Student: The target is a C_GCAxxG_C_C family protein from Bacillota, possibly just one domain: MGLSQKKEPEEEDMLRDNVKKYYLEQDYNCAETILRCIDEEYGIGLTEDDFKLVSAFGGGMGCGSSCGALCGAMAALGRLTVNTRAHATDGFKDTCADLVEAFRNKLGNTDCSELVKVYKKDDVRCLETVCLAADVFEEFYKKNVTK

The starting binder is a nanobody: DVQLVESGGGLVQAGGSLRLSCAASGFIVNIVRMYWGRQAPGKGREWVSGIKGRSGKTAYASSVKGRFTISRDNAKNTLYLQMNNLKPEDTALYYCVKKVYRPIPNTARVEEVYYWGQGTQVTVSS

The two are predicted to dock like this:
Amino acid sequence: MGLSQKKEPEEEDMLRDNVKKYYLEQDYNCAETILRCIDEEYGIGLTEDDFKLVSAFGGGMGCGSSCGALCGAMAALGRLTVNTRAHATDGFKDTCADLVEAFRNKLGNTDCSELVKVYKKDDVRCLETVCLAADVFEEFYKKNVTK
Amino acid sequence: DVQLVESGGGLVQAGGSLRLSCAASGFIVNIVRMYWGRQAPGKGREWVSGIKGRSGKTAYASSVKGRFTISRDNAKNTLYLQMNNLKPEDTALYYCVKKVYRPIPNTARVEEVYYWGQGTQVTVSS
Repeated sequence: MGLSQKKEPEEEDMLRDNVKKYYLEQDYNCAETILRCIDEEYGIGLTEDDFKLVSAFGGGMGCGSSCGALCGAMAALGRLTVNTRAHATDGFKDTCADLVEAFRNKLGNTDCSELVKVYKKDDVRCLETVCLAADVFEEFYKKNVTK
Repeated sequence: DVQLVESGGGLVQAGGSLRLSCAASGFIVNIVRMYWGRQAPGKGREWVSGIKGRSGKTAYASSVKGRFTISRDNAKNTLYLQMNNLKPEDTALYYCVKKVYRPIPNTARVEEVYYWGQGTQVTVSS
């Protein structure tokens, strides 16, 4: 009795398709936005309290440090792939580094202070950065994380 | 402990309607992906409809689009399938399904896992 023959009925959404809703319409920061997009698409089942864990990453942790969208994506990677703890997850450190490198290759930098110089626009702020981060995560996840 | 209990099936004439229910426990229906699947006699299982987590976005197999409606009730933690204009080819055992992305032990990878209920029989007479 097999099920693998047909793909489940779902809209073909890109991960970025919900970025505008969370980031601009609901006024979440970049870290909150990307984690909500990932949770929505993969059905992780995060609670409202869980999203608060990444709130502090916005604005490069308030000081232009590591991009909040990257940090939110990293939080999602951990939540998805770690069964018990990081050190019991073979290859986890390398997988994390690979995601950061994919982000760097696509966006050119990992620091919020540098990314805003390239991507930030007055009307939509860092929308493009978050959308590109979503694209990076989606491609990386499908290629390197799912079996 | 995840449980999915379907109900609401039965015998109905072609053109009729039924509403299936799936009482869920062990998780919050409104924040995870849920599906209806079915298995007709002598055939494999097929997907019928799905609903996304918080957004509530829905999708349908082409064979049921416009006739079936998936929904849920947060207060009752219950998933529904409203089936209208039923056809004999809709005859099947209908399943409530929860999709989960589960870490593969000792790796940095995940697998898709599906939890299925016991099913409720829908029989459509011509």

How does it sit?

Tutor: Numbering runs sequentially along each chain, without an antibody scheme. The binder's R33 in CDR1 and K52, R54 and K57 in CDR2 form salt bridges with an acidic target surface that includes E10, D13, E41 and E48. CDR3 lies against the target's L80, T81, D90 and C-terminal end, while framework residues meet its N-terminal stretch. All structures and binding effects here are computed, and none has been tested by experiment.

Student: The first round substitutes N106M and A108Y in the binder's CDR3. What happens?

Tutor: Predicted affinity is much lower. N106 only grazes the target's A88 and D90, while A108 makes a backbone hydrogen bond with D90 and rests against F92 and T95. The variant has no reliable pose. Tyrosine may be too bulky there, but the substitutions aren't tested separately.

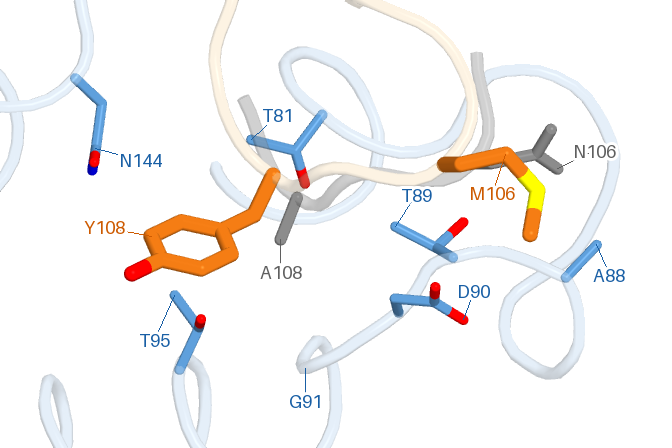
A108Y and N106M near target D90, G91 and T95, with old side chains gray, new ones orange and target residues blue. Each close-up shows one of several predicted models, with close polar atoms joined by dashes; the text counts only contacts that most of the models share.

Student: What about K99R with Y101V, also in CDR3?

Tutor: The pair ranks higher and becomes the running best. K99's salt bridge to target E8 fades to a faint contact with arginine. Y101 lies against the target's Y42 and Y141, whereas the smaller valine meets L80. That hydrophobic pairing may help, though the contacts don't clearly explain the gain.

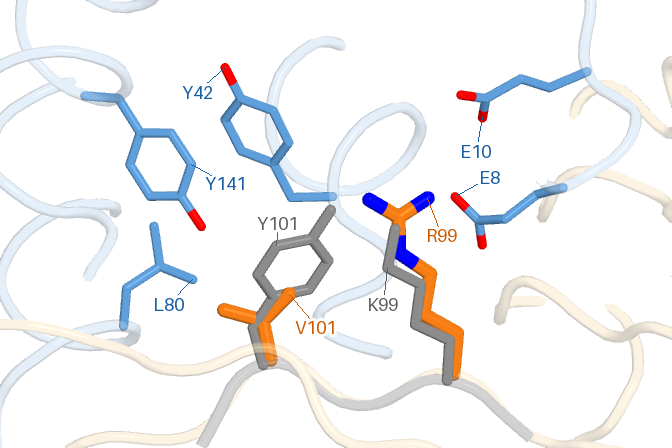
Y101V and K99R with target E8, Y42, L80 and Y141.

Student: And K52Y, in CDR2?

Tutor: Predicted affinity is lower, so lysine stays. K52 forms salt bridges with the target's D13 and E41. Tyrosine instead leans on E10 and hydrogen-bonds to it. A neutral ring seems a poor exchange for a positive charge among these carboxylates.

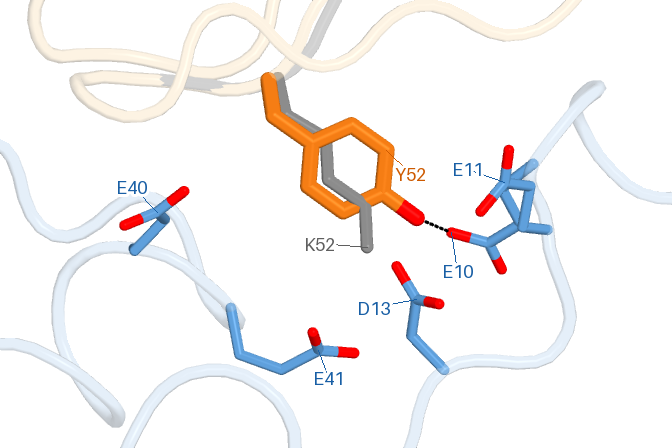
K52Y with target E10, D13 and E41.

Student: How does G53A in CDR2 fare with R102F and P103M in CDR3?

Tutor: It ranks far lower than the running best. Positions 53 and 102 have only marginal contacts before and after. P103 sits against the target's T81, V82 and N83; methionine meets L77 and T81 and makes a backbone bond with L80. The pose shifts, and the binder loses backbone hydrogen bonds from S55 to target E40 and from A108 to D90. Those losses may outweigh the new contacts.

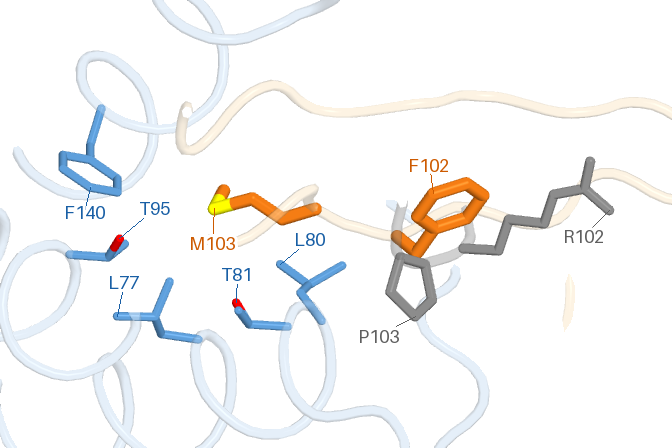
P103M and R102F near target L77, L80 and T81, with the old binder laid onto the new pose.

Student: Next is T58I in CDR2, with R99G.

Tutor: That design ranks lower. Neither residue at 58 keeps a steady target contact. R99 is just within reach of target E8, and glycine only brushes G43. Removing a positive charge near acidic residues, or loosening the loop, could matter, but such faint contacts settle little.

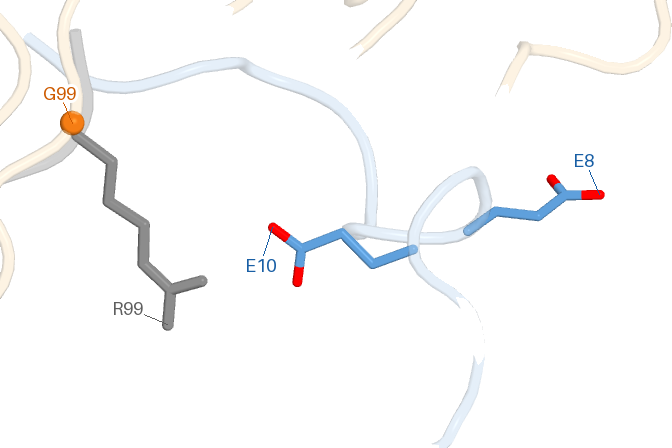
R99G with target E8 and E10.

Student: What does P105A do in CDR3?

Tutor: Predicted affinity is essentially unchanged, and proline is retained. Both side chains merely skim target N83, which suggests a peripheral position. Elsewhere, a salt bridge from binder R54 to target D39 disappears without evident cost.

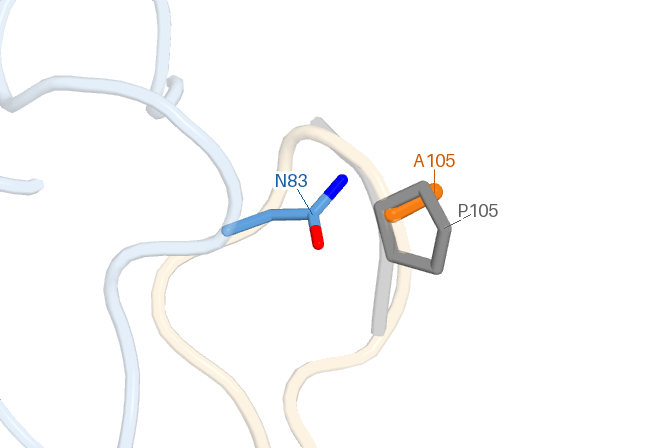
P105A beside target N83.

Student: Suppose CDR3 takes N106G, R109P and Y114L.

Tutor: The result ranks much lower. In the running best, N106 bonds backbone to backbone with target D90, R109 hydrogen-bonds to the backbone of T146, and Y114 to E8. No dependable pose emerges for the variant. Proline restricts the backbone and leucine lacks tyrosine's hydroxyl, so either could contribute.

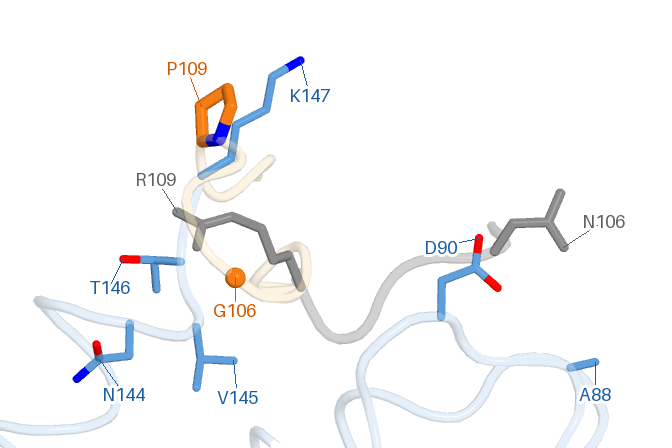
R109P and N106G near target D90 and T146, with the variant laid onto the earlier design's pose.

Student: What about R33Y and Y35F in CDR1, plus S55K in CDR2?

Tutor: Predicted affinity is far lower. R33 forms salt bridges with the target's E10 and E41 and bonds to E41's backbone; tyrosine hardly reaches E8. Y35 rests on E8, but phenylalanine has no steady partner. S55 hydrogen-bonds to E40, whereas lysine ends up near the target's like-charged K21. Binder R54 also loses its bridge to E48. Together, they appear to dismantle much of the polar interface.

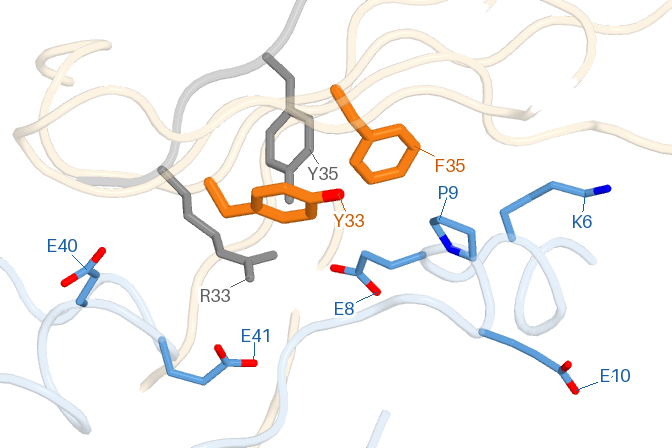
R33Y and Y35F with target E8, E10 and E41.

Student: And E112V, in CDR3?

Tutor: This ranks higher and is carried forward. E112 puts a negative charge close to target E8, while valine has no steady contact. Binder R99 now forms a salt bridge with E8 and a hydrogen bond to the backbone of target Y42. The likely benefit is relief from repulsion, so a substitution can help without touching the target itself.

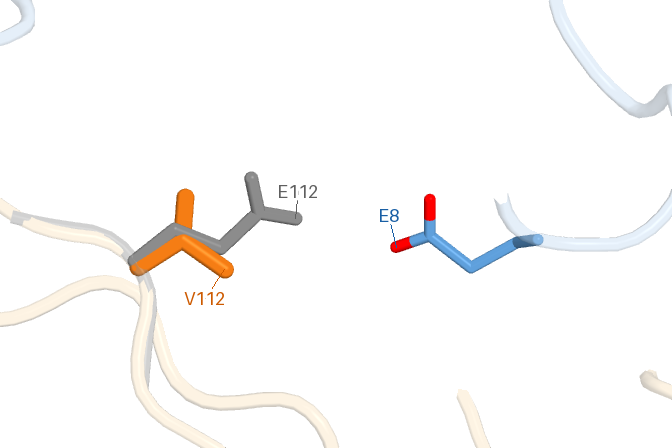
E112V near target E8.

Student: How do R33K, V101I and P103R do together?

Tutor: They rank far below the running best. Lysine at 33 keeps the bond to target E41's backbone, but its salt bridge goes to E10 instead of E41. Isoleucine at 101 adds Y42 to valine's L80 contact. Arginine at 103 keeps proline's partners and bonds to the target backbone at R79, L80 and V82, but brings its charge close to R79. Binder V110 loses L80. Repulsion and disturbed packing could outweigh the added bonds.

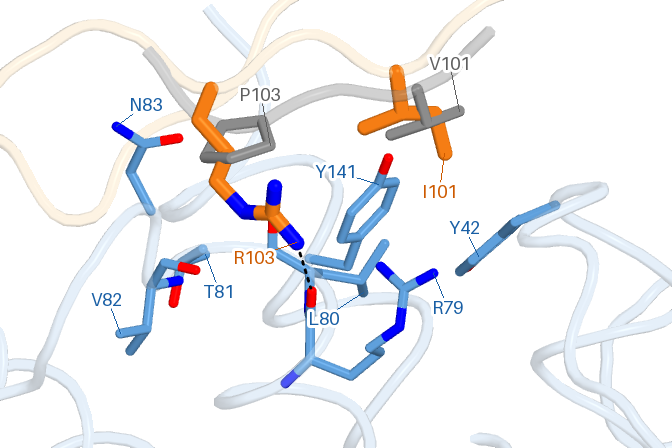
P103R and V101I with target Y42, R79, L80 and V82.

Student: Then N30R, G53P and V110I, one in each CDR?

Tutor: Predicted affinity is higher, and all three join the running best. N30 and G53 have no steady contacts; R30 grazes target E48, and P53 settles against E40. I110 keeps valine's packing with L80, T81, Y141 and V145, while its backbone bonds move from V145 and K147 to N144 and T146. Binder Y35 gains a hydrogen bond to E8. Isoleucine may fill its hydrophobic site better and proline may stiffen CDR2, but the credit can't be divided.

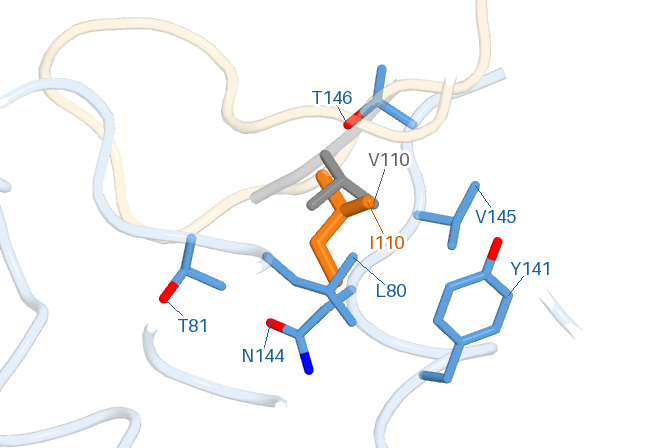
V110I among target L80, T81, Y141, N144 and V145.

Student: What follows from P53H with R99N?

Tutor: A much lower predicted affinity. Histidine keeps proline's contact with target E40 and adds hydrogen bonds to the backbone of D39 and E40. Asparagine, however, gives up R99's salt bridge to E8 and its bond to Y42's backbone, and binder Y35 loses its bond to E8. A weakened hold on E8 is a plausible cause, though histidine may contribute.

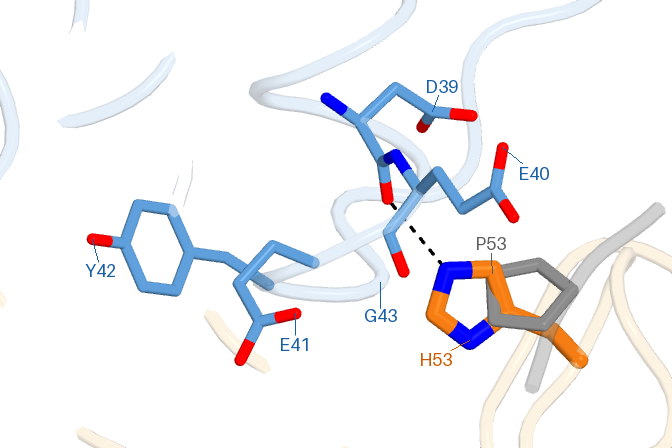
P53H with target D39, E40 and G43.

Student: And P103L with P105H?

Tutor: That variant ranks far lower. P103 nestles against the target's L80, T81, V82 and N83, but leucine retains only T81. Histidine loses P105's faint contact with N83, and binder R109 lets go of target K143, N144 and T146. Since alanine is tolerated at 105, I suspect P103 helps shape the loop, although histidine's bulk could also matter.

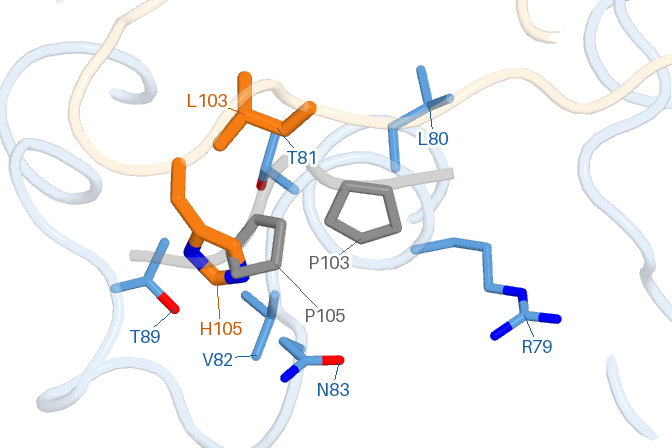
P103L and P105H with target L80, T81, V82 and N83.

Student: How about N106G, A108V and R109K?

Tutor: The design ranks about level with the running best, which stays. Glycine keeps N106's backbone bond to target D90. Valine loses A108's bond to D90 but extends its packing from T95 to G91 and F92. Lysine, like arginine, bonds to K143's backbone and touches N144, though it loses the hydrogen bond to T146. These exchanges may balance out. Tolerating N106G here also points toward R109P or Y114L in the earlier round.

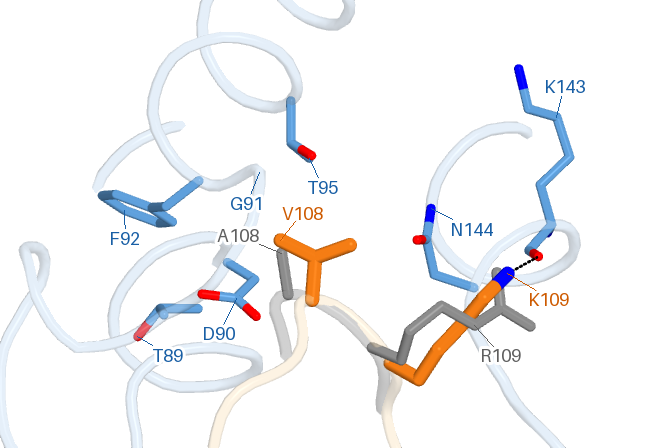
A108V and R109K with target D90, F92, T95, K143 and N144.

Student: What do P53V, R109M and I110T give?

Tutor: Predicted affinity is much lower. Valine loosens proline's contact with target E40. Methionine lies against V145 and K147, without R109's hydrogen bonds to K143 and T146. Threonine bonds to L80's backbone but loses I110's packing with T81 and N144. A smaller, polar residue may suit that site poorly, though the other substitutions also cost contacts.

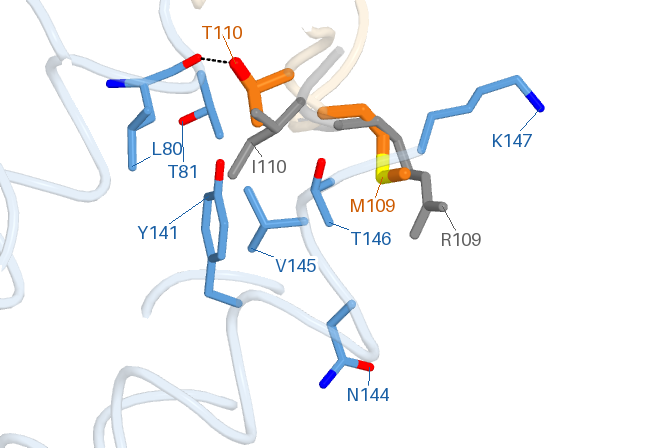
I110T and R109M with target L80, Y141, V145 and K147.

Student: And P53R and A59M in CDR2, with I110K?

Tutor: The combination ranks far lower. Beforehand, P53 rests on target E40, A59 on P9 and E10, and I110 among L80, Y141 and V145. Afterwards, the pose is too uncertain to read contacts from. Burying lysine's charge among hydrophobic residues would be costly, and the longer CDR2 side chains might crowd the interface.

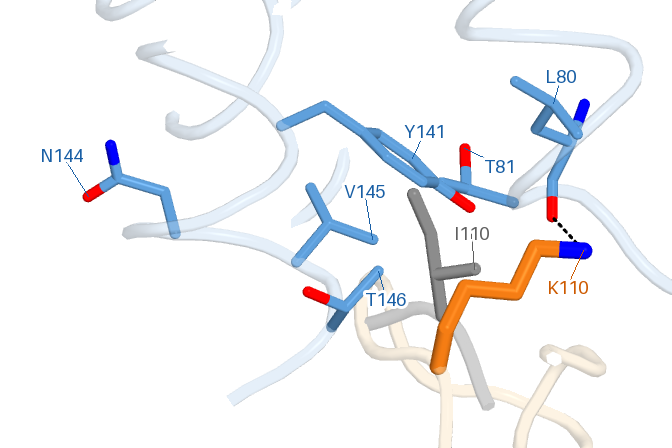
I110K with target L80, Y141 and V145.

Student: Which design is best overall?

Tutor: The one carrying N30R, G53P, K99R, Y101V, V110I and E112V. It ranks far higher than the start and has a confidently predicted interface: DVQLVESGGGLVQAGGSLRLSCAASGFIVRIVRMYWGRQAPGKGREWVSGIKPRSGKTAYASSVKGRFTISRDNAKNTLYLQMNNLKPEDTALYYCVKRVVRPIPNTARIEVVYYWGQGTQVTVSS

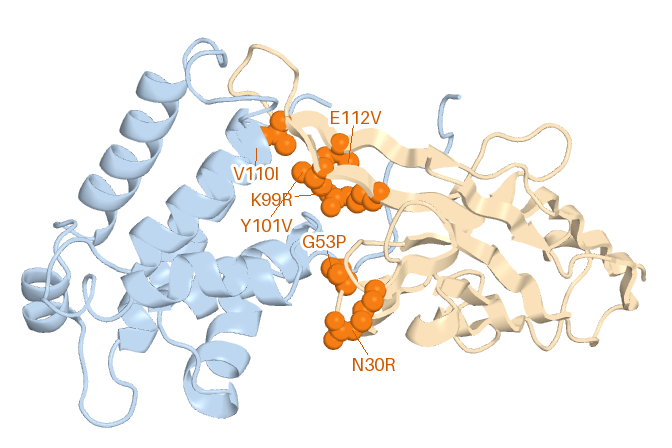
The final complex, with the target pale blue, the binder pale orange and side chains that differ from the start as orange spheres.

Student: So what does this target want from a binder?

Tutor: The predictions favor positive and hydrogen-bonding side chains facing its acidic surface: K52 toward target D13 and E41, R33 at E41, R54 toward D39 and E48, and R99, Y35 and Y114 around E8. Near target L80, they favor compact hydrophobic residues, namely V101, P103 and I110. Proline at 53 fits against E40, a small residue at 108 suits the surface by D90 and T95, and arginine or lysine at 109 reaches K143's backbone.

They disfavor a negative charge at 112 and a neutral ring in place of K52. Less certainly, since these come in combinations, avoid shortening R99, replacing P103, adding an aromatic ring at 108, or making 110 polar or charged. In these models, extra hydrogen bonds count for little when charge matching or packing suffers.